A nanobody on the long helix of a YlxP-like protein

Let me start with the surface our binder covers. The target is a YlxP-like protein from bacteria, perhaps only one domain of it. The site centers on a helix carrying Gln70, Lys71, Leu73, His74, Phe75, Asp77 and Ser78. On one side are Arg26, Arg30 and Glu34 of another helix, with Phe35 in the loop after it; on the other are strand residues Arg84, Thr87, Phe88 and Leu89. So it is a mixed surface: greasy patches, several positive charges and a histidine in the middle.

The target sequence: MIVSAEIDGMIHGAQSLKEKRAVLRRVQSRIQNEFNVSVSEIDHQNLWQRTKIGVVTISYDYKKAEQTIQKVLHFIDSFPGFERMDTFLERL

The binder is a nanobody, a single antibody domain, numbered here sequentially along the chain. It reaches the target mainly through its second and third binding loops, CDR2 and CDR3.

The starting nanobody, our first parent sequence: QVQLVESGGGLVQPGGSLRLSCAASGFTLSDYATSWVRQAPGEGFEWVSSIFDDGYTLDGDSAKGRFTTSRDDAKNTLYLQMSNLQPEDTGVYYCATYKLTPYRLEIISWGQGTQVTVSS

The two are predicted to dock like this:
Amino acid sequence: MIVSAEIDGMIHGAQSLKEKRAVLRRVQSRIQNEFNVSVSEIDHQNLWQRTKIGVVTISYDYKKAEQTIQKVLHFIDSFPGFERMDTFLERL
Amino acid sequence: QVQLVESGGGLVQPGGSLRLSCAASGFTLSDYATSWVRQAPGEGFEWVSSIFDDGYTLDGDSAKGRFTTSRDDAKNTLYLQMSNLQPEDTGVYYCATYKLTPYRLEIISWGQGTQVTVSS
Repeated sequence: MIVSAEIDGMIHGAQSLKEKRAVLRRVQSRIQNEFNVSVSEIDHQNLWQRTKIGVVTISYDYKKAEQTIQKVLHFIDSFPGFERMDTFLERL
Repeated sequence: QVQLVESGGGLVQPGGSLRLSCAASGFTLSDYATSWVRQAPGEGFEWVSSIFDDGYTLDGDSAKGRFTTSRDDAKNTLYLQMSNLQPEDTGVYYCATYKLTPYRLEIISWGQGTQVTVSS
């Protein structure tokens, strides 16, 4: 069972693509190390303060997969310098 | 109706240890995610760690290798075991409980905080 999330975010305080990508690298690295998920930036790659992150996970049922995604969202909401905006979840 | 009460703070020397407690009433901690956050004087809140309903723990950068978060379901109490404390760990420590949703975290309750002071 597969669940995906598309996460719009703002990286406040970034004054260059280099600064934005440093924040994103830390966010993605923590997510990949803590959870059984695949994560990537899927839009806004050339904007300093905007991003869209795609996250996907697999589990034996949809409820467990969604719980994993919810842990990822909790981490993102706790991470300094990243503000989560719209989030779209989908069962695949 | 719901309440969280932090305790266990105090004055400790650098390198010392403390165990903080967060006792919940009016609801069951293991139905929710619960976090430790702290606030140093004149600063914003810093996330320390979280424990999820299934017992999975997640540490912030400040907690890595020094702090351990646990929950005793029989006592409905969250713990933060802190070791090798440094002056930078000084602040008020709060616990906060969240309802997990697919959209936003909804805060159900948080406590009054407990003071931790690390100085020589």

In the starting model, CDR2 does much of the work. Phe52 lies against the target's Lys71 and His74, Asp54 pairs with Lys71, and Leu58 covers Glu34, Phe35 and Phe75. Framework Asp61 pairs with Arg26 and Arg30. Every structure and every verdict on binding in this talk is computed; nothing was measured.

We begin with a mutant carrying three replacements: phenylalanine 52 to tyrosine in CDR2, and leucine 100 to phenylalanine and arginine 104 to alanine in CDR3. Predicted effect on the binder's hold on the target: much looser, so the parent sequence stays. Phe52 had lain on the target's Lys71 and His74, while Leu100 and Arg104 only grazed Gln70 and Arg84. The mutant has no dependable modelled placement, so its new contacts can't be read. Perhaps tyrosine's added polar hydroxyl sits poorly where a plain ring had been.

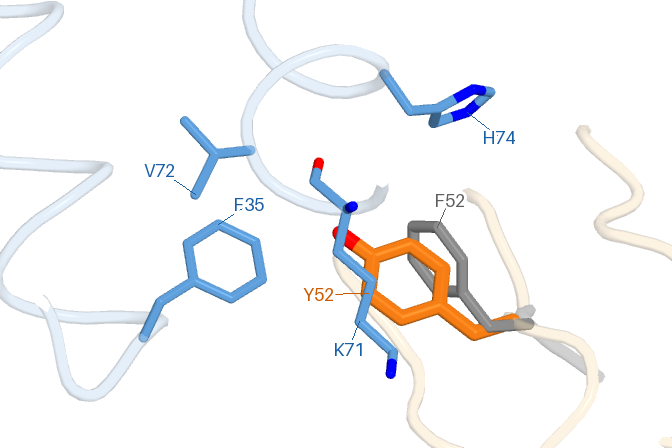
Phenylalanine 52 to tyrosine, laid onto the parent's pose, near target residues Phe35, Lys71, Val72 and His74; the old side chain is gray, the new one orange and the target blue. Throughout, dashed lines are the polar contacts of just the one model drawn; only those that persist from model to model count as bonds in the text.

The next mutant combines tyrosine 56 to arginine in CDR2 with tyrosine 103 to tryptophan and leucine 105 to threonine in CDR3. Given these, the binder will likely bind the target worse, and the parent is kept. Tyr56 had hydrogen-bonded to Glu34, to both its side chain and its backbone, and covered Phe35 and Lys71. Arg56 keeps only the bond to Glu34's backbone. Position 103 still just grazes Arg84, and Thr105 touches His74 and Asp77 lightly where Leu105 had rested on His74. One likely factor is that arginine brings a positive charge towards Lys71, which is also positive.

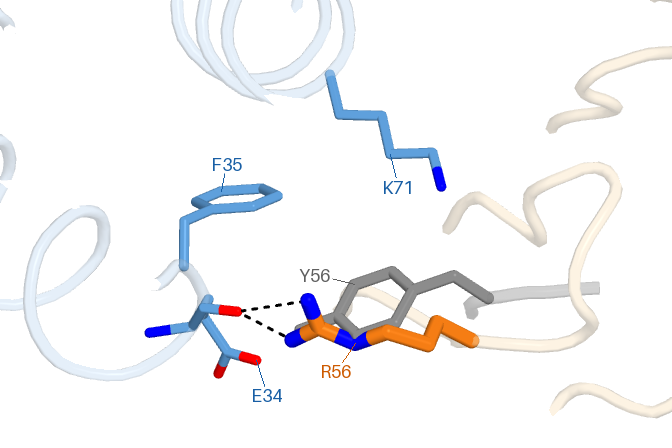
Tyrosine 56 to arginine, with target residues Glu34, Phe35 and Lys71.

Now aspartate 54 to glutamate and tyrosine 56 to arginine, both in CDR2, with arginine 104 to tryptophan in CDR3. Against the parent sequence, this mutant likely loses on binding, and by a wide margin; the parent stands. Asp54 had made a salt bridge with the target's Lys71, beside Tyr56's contacts with Glu34, Phe35 and Lys71. Arg104 had only brushed Arg84. The model gives no trustworthy placement for the mutant. Glutamate keeps the negative charge but is longer, and that extra length may not suit a pairing built around aspartate.

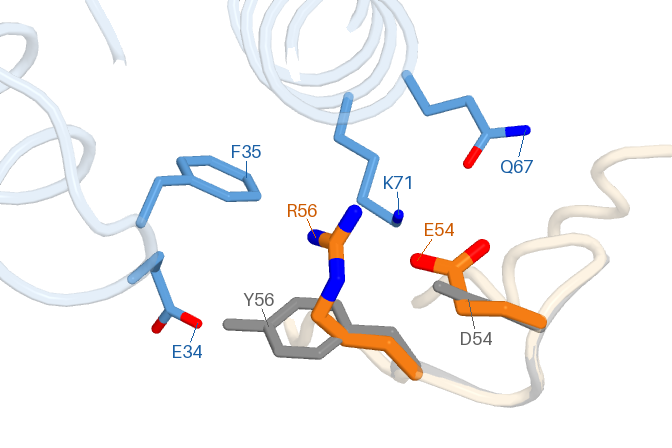
Tyrosine 56 to arginine and aspartate 54 to glutamate, laid onto the parent's pose, near target residues Glu34, Phe35, Gln67 and Lys71.

The following mutant has serine 50 to lysine and phenylalanine 52 to tyrosine in CDR2, plus proline 102 to leucine in CDR3. The computed effect on the hold is again much looser, and the parent carries on. Ser50 had hydrogen-bonded to His74, Phe52 had covered Lys71 and His74, and Pro102 had rested on Leu89. None of the replacements can be placed reliably. A plausible reason is size: lysine is far bulkier than the small serine it displaces.

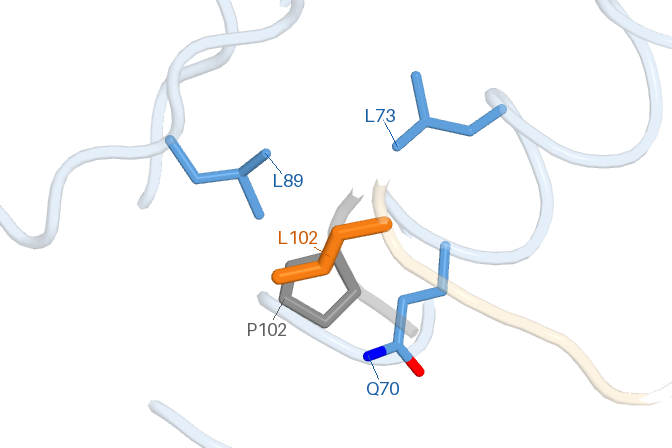
Proline 102 to leucine, with target residues Gln70, Leu73 and Leu89.

Here is a mutant with two replacements, phenylalanine 52 to leucine in CDR2 and leucine 100 to phenylalanine in CDR3. It will likely bind the target far worse than the parent, which we keep. Phe52 had lain across Lys71 and His74; Leu100 had only skimmed Gln70. Neither new side chain has a reliable position in the model. Leucine is greasy like phenylalanine but has no aromatic ring, so it may cover Lys71 and His74 less well.

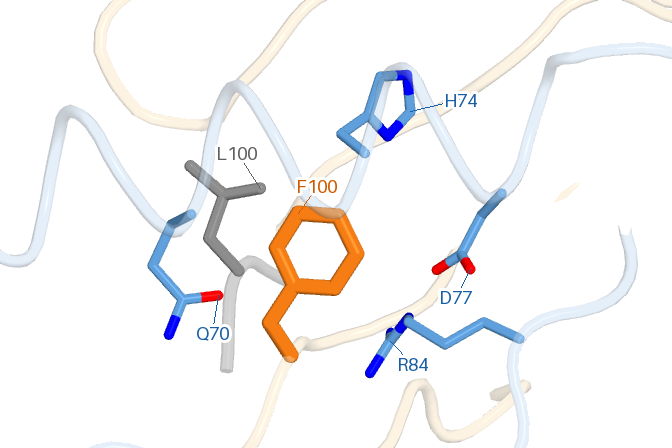
Leucine 100 to phenylalanine, with target residues Gln70, His74, Asp77 and Arg84.

Next, phenylalanine 52 to valine and tyrosine 56 to arginine in CDR2, with arginine 104 to lysine in CDR3. Against the parent, this one is predicted to lose badly, and nothing is carried forward. The parent's Phe52 covers Lys71 and His74, its Tyr56 engages Glu34, Phe35 and Lys71, and its Arg104 barely meets Arg84. The mutant's own contacts are too uncertain to describe. Valine is much smaller than phenylalanine, which probably leaves part of that surface bare.

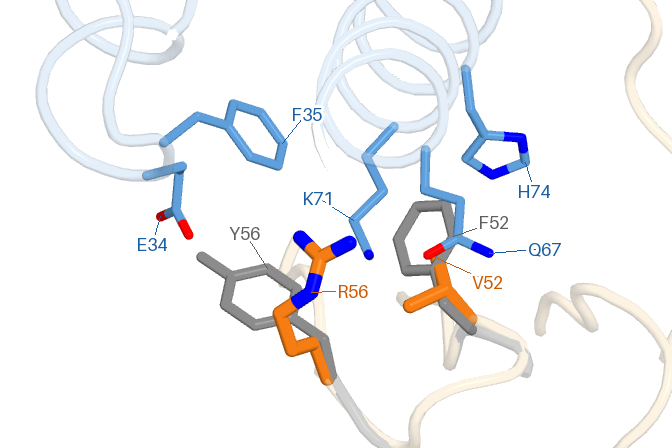
Tyrosine 56 to arginine and phenylalanine 52 to valine, laid onto the parent's pose, near target residues Glu34, Phe35, Gln67, Lys71 and His74.

Consider tyrosine 56 to isoleucine in CDR2, with proline 102 to glycine and leucine 105 to valine in CDR3. The expected effect on the hold is looser, so the parent sequence remains. Here the contacts can be followed. Ile56 loses the bonds to Glu34 and the cover on Phe35, and merely touches Lys71. Gly102 leaves Leu89 for faint contact with Gln70 and Leu73. Val105 gives up His74 for a light touch on Asp77 and Arg84. All three positions now hold less, perhaps because each new side chain is smaller.

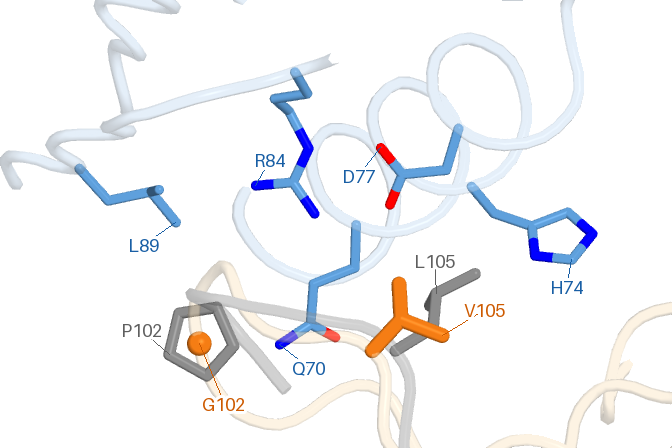
Proline 102 to glycine and leucine 105 to valine, with target residues Gln70, His74, Asp77, Arg84 and Leu89.

Another triple: tyrosine 56 to phenylalanine in CDR2, then leucine 100 to arginine and leucine 105 to phenylalanine in CDR3. With these, the binder will likely bind the target far worse, and the parent is retained. Tyr56 had bonded to Glu34 and covered Phe35 and Lys71, Leu105 had rested on His74, and Leu100 had little contact beyond a brush with Gln70. The model offers no dependable pose. Those earlier contacts don't tell us which replacement does the harm.

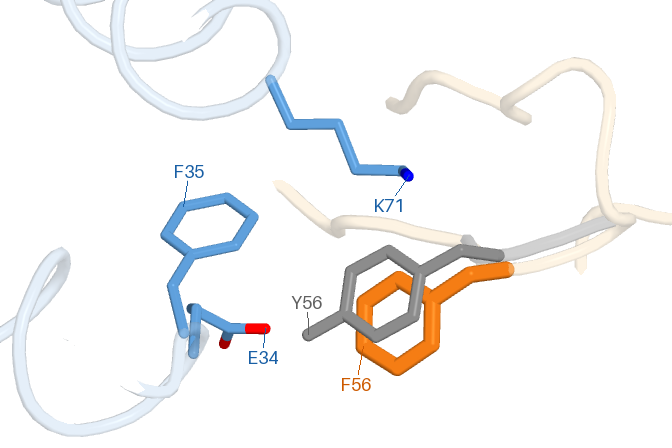
Tyrosine 56 to phenylalanine, laid onto the parent's pose, near target residues Glu34, Phe35 and Lys71.

Now tyrosine 56 to phenylalanine in CDR2 with leucine 105 to asparagine in CDR3. Against the parent sequence, this pair likely wins on binding, and the double mutant becomes the new parent. Phe56 stays on Phe35 and Lys71 but loses both hydrogen bonds to Glu34. Asn105 only lightly touches His74 and Asp77, where Leu105 had rested on His74. On paper, then, contacts are lost, and they don't explain the gain. One possibility is that the less polar phenylalanine suits greasy Phe35 better, but the two replacements came together and can't be credited separately.

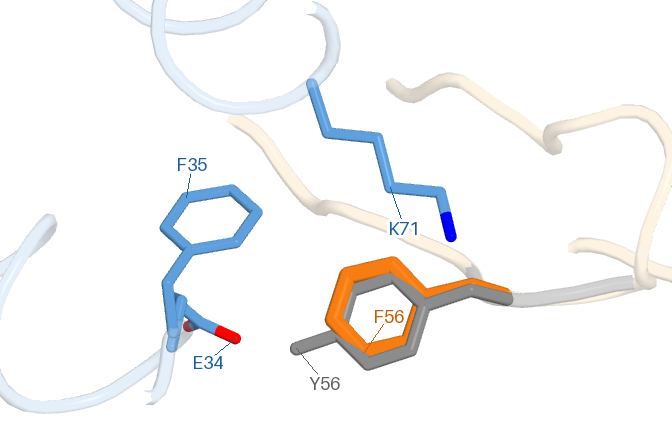
Tyrosine 56 to phenylalanine, with target residues Glu34, Phe35 and Lys71.

On that new parent we make threonine 34 to serine in CDR1, and threonine 101 to glycine and asparagine 105 to arginine in CDR3. The predicted hold on the target is tighter, and this mutant takes over as parent. Ser34, like Thr34, has no steady contact with the target. Gly101 now grazes Gln70. Arg105 changes most: it hydrogen-bonds to His74, Ser78 and the backbone of Asp77, and lies against His74 and Asp77. Nearby, Pro102 gives up a backbone hydrogen bond to Arg84 and its cover on Leu89, while Tyr103 moves onto Leu89. Arginine's length and positive charge plausibly suit the stretch around negative Asp77, though no replacement was tested alone.

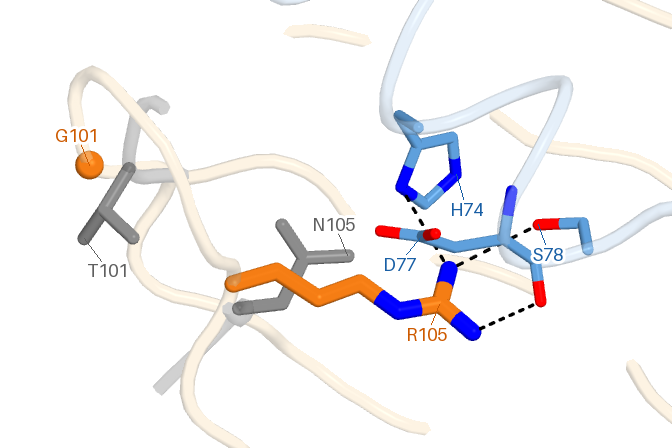
Asparagine 105 to arginine and threonine 101 to glycine, with target residues His74, Asp77 and Ser78.

From this parent, take phenylalanine 52 to leucine in CDR2 and proline 102 to arginine in CDR3. The mutant will likely bind the target far worse, and it is dropped. The whole binder sits differently in the model. Leu52 leaves Lys71 and His74 for Phe79 and Pro80. Pro102, which had only lightly touched Gln70, Leu73 and Leu89, becomes an arginine lying on Phe35 and close to Lys71. Two positive charges side by side may be part of the trouble.

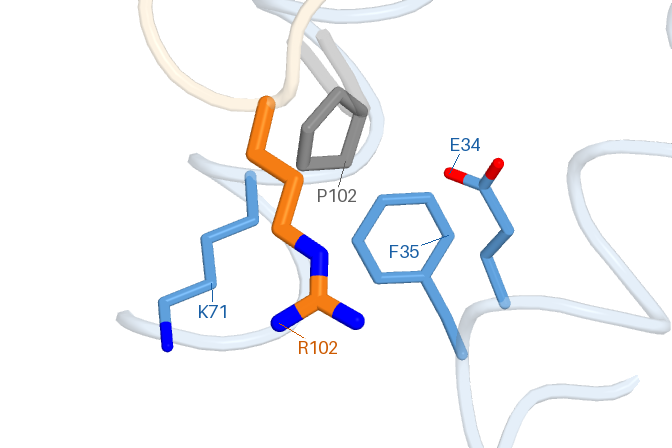
Proline 102 to arginine, with the old binder laid onto the new pose, near target residues Glu34, Phe35 and Lys71.

Three replacements again: phenylalanine 52 to leucine and leucine 58 to phenylalanine in CDR2, and tyrosine 98 to tryptophan in CDR3. Against the parent sequence, the mutant likely loses on binding, so the parent holds its place. Leu52 keeps His74 but not Lys71. Phe58 gains His74 and gives up Glu34, and Trp98 spreads from His74 to Asp77 and Ser78. The binder shifts, bringing framework Trp47 onto Phe79 and Pro80. But Ser35 and Ser50 lose their hydrogen bonds to His74, with Ser50 turning to Ser78, and Tyr103 loses its backbone bond to Arg84. The larger rings may be pushing the binder out of a pose that served it better.

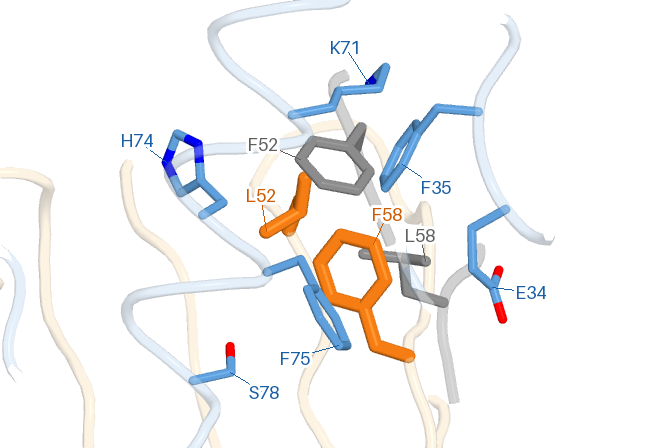
Leucine 58 to phenylalanine and phenylalanine 52 to leucine, with target residues Glu34, Phe35, Lys71, His74, Phe75 and Ser78.

The next mutant has serine 50 to arginine and phenylalanine 52 to leucine in CDR2, and tyrosine 103 to asparagine in CDR3. Its modelled hold is much looser, and the parent is unchanged. At stake were Ser50's hydrogen bond to His74, Phe52's cover on Lys71 and His74, and Tyr103's place on Thr87 and Leu89 with its backbone bond to Arg84. No reliable pose replaces them. Asparagine is small and polar, likely a poor stand-in for tyrosine's broad ring.

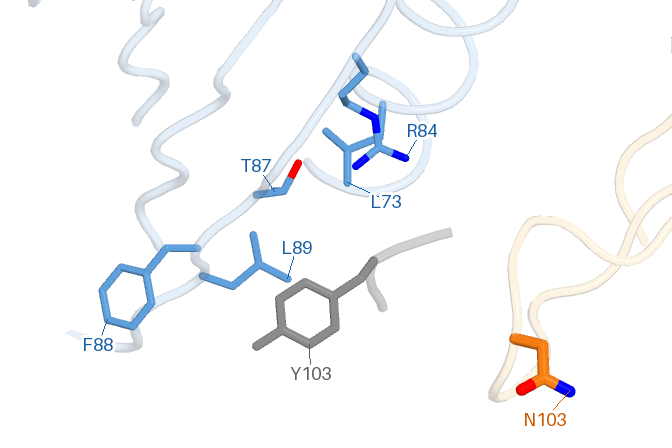
Tyrosine 103 to asparagine, laid onto the parent's pose, near target residues Leu73, Arg84, Thr87, Phe88 and Leu89.

Now leucine 58 to tyrosine in CDR2, with leucine 100 to proline and glycine 101 to leucine in CDR3. So altered, the binder will likely bind the target far worse, and the parent stays. Leu58 had covered Glu34, Phe35 and Phe75, Leu100 had rested on His74, and Gly101 had just touched Gln70. The model can't place the mutant with any confidence. Proline is rigid and glycine flexible, so adding one and removing the other may reshape CDR3.

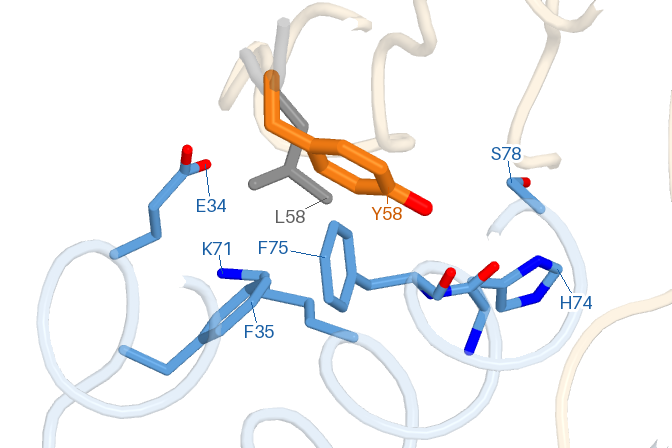
Leucine 58 to tyrosine, with target residues Glu34, Phe35, Lys71, His74, Phe75 and Ser78.

Two CDR2 replacements follow, aspartate 54 to glycine and aspartate 59 to proline. Against the parent, they likely lose on binding by a large margin, and neither is kept. Asp54 had paired with Lys71, and Asp59 had made a backbone hydrogen bond to Arg30. The mutant's placement is unreliable. Glycine has no side chain, so the charge that met Lys71 is simply gone.

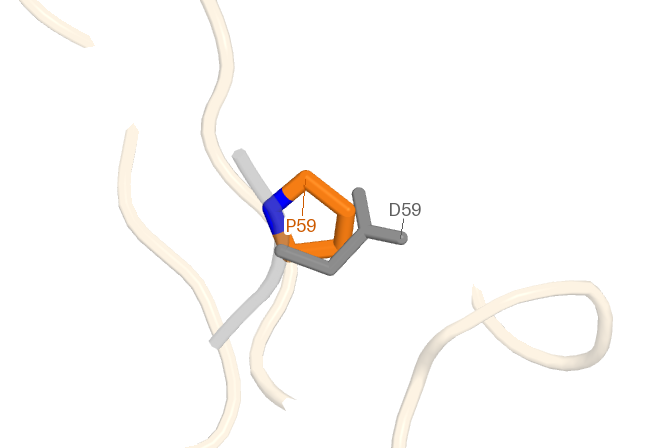
Aspartate 59 to proline, with no target residue close enough to be drawn.

Next, serine 35 to arginine in CDR1 and serine 50 to tyrosine in CDR2. The computed effect is a much looser hold, and the parent continues. Both serines had hydrogen-bonded to the target's His74. Neither replacement has a dependable position. Two large side chains in place of two small ones probably crowd the region around that histidine.

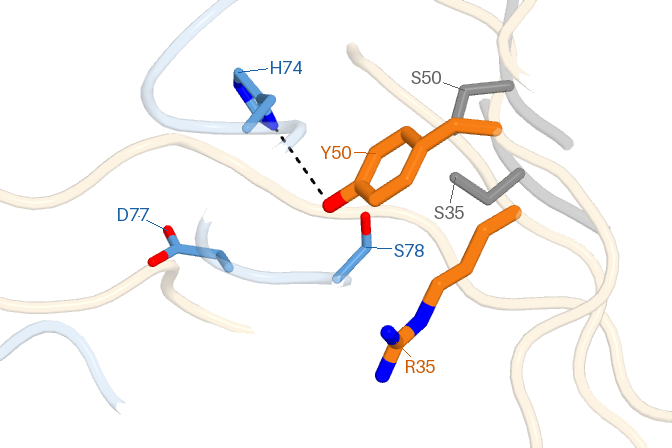
Serine 50 to tyrosine and serine 35 to arginine, with target residues His74, Asp77 and Ser78.

And here is serine 35 to alanine in CDR1, leucine 58 to glycine in CDR2 and tyrosine 103 to lysine in CDR3. This mutant will likely bind the target far worse, and the parent sequence is kept. Ser35 had bonded to His74, Leu58 had covered Glu34, Phe35 and Phe75, and Tyr103 had lain on Thr87 and Leu89. The new contacts can't be trusted. All three replacements remove something useful, and glycine, with no side chain, can't cover that greasy patch.

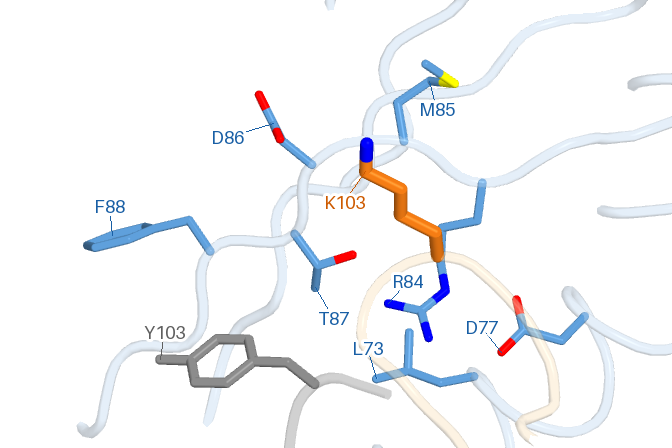
Tyrosine 103 to lysine, laid onto the parent's pose, near target residues Leu73, Asp77, Arg84, Met85, Asp86, Thr87 and Phe88.

So the best design overall is the parent we end with, which differs from the starting nanobody by serine 34, phenylalanine 56, glycine 101 and arginine 105. It is predicted to bind better than the start, and its modelled interface deserves moderate confidence.

The final sequence: QVQLVESGGGLVQPGGSLRLSCAASGFTLSDYASSWVRQAPGEGFEWVSSIFDDGFTLDGDSAKGRFTTSRDDAKNTLYLQMSNLQPEDTGVYYCATYKLGPYRREIISWGQGTQVTVSS

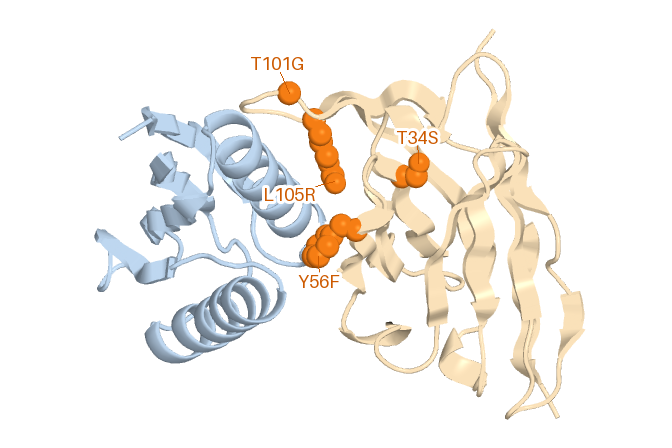
The whole final complex, target pale blue and binder pale orange, with the side chains that differ from the start as orange spheres.

What does this target want from a binder? The predictions favor a flat, greasy CDR2 with a negative charge beside it. Position 52 should stay phenylalanine, over Lys71 and His74: tyrosine, leucine and valine all sat in losing mutants. Position 56 favors an aromatic ring on Phe35 and Lys71. Phenylalanine there appears in the best design, though also in one losing combination, while arginine and isoleucine appear only in losers. Leucine suits position 58, where phenylalanine, tyrosine and glycine all fared worse.

Around His74, keep serines at 35 and 50, small and able to hydrogen-bond. Keep aspartate at 54 to meet Lys71, and at 59, near Arg30. Aspartate 61, facing Arg26 and Arg30, was never varied, but its charge fits them.

In CDR3, arginine at 105 looks the most rewarding choice, reaching His74, Asp77 and Ser78, while tyrosine at 103 covers Thr87 and Leu89. The things to avoid are extra positive charge near Lys71, bulk in place of the small serines, and the loss of CDR2's greasy cover. Nearly all these lessons come from replacements made together, so treat each as a lead, not a proof.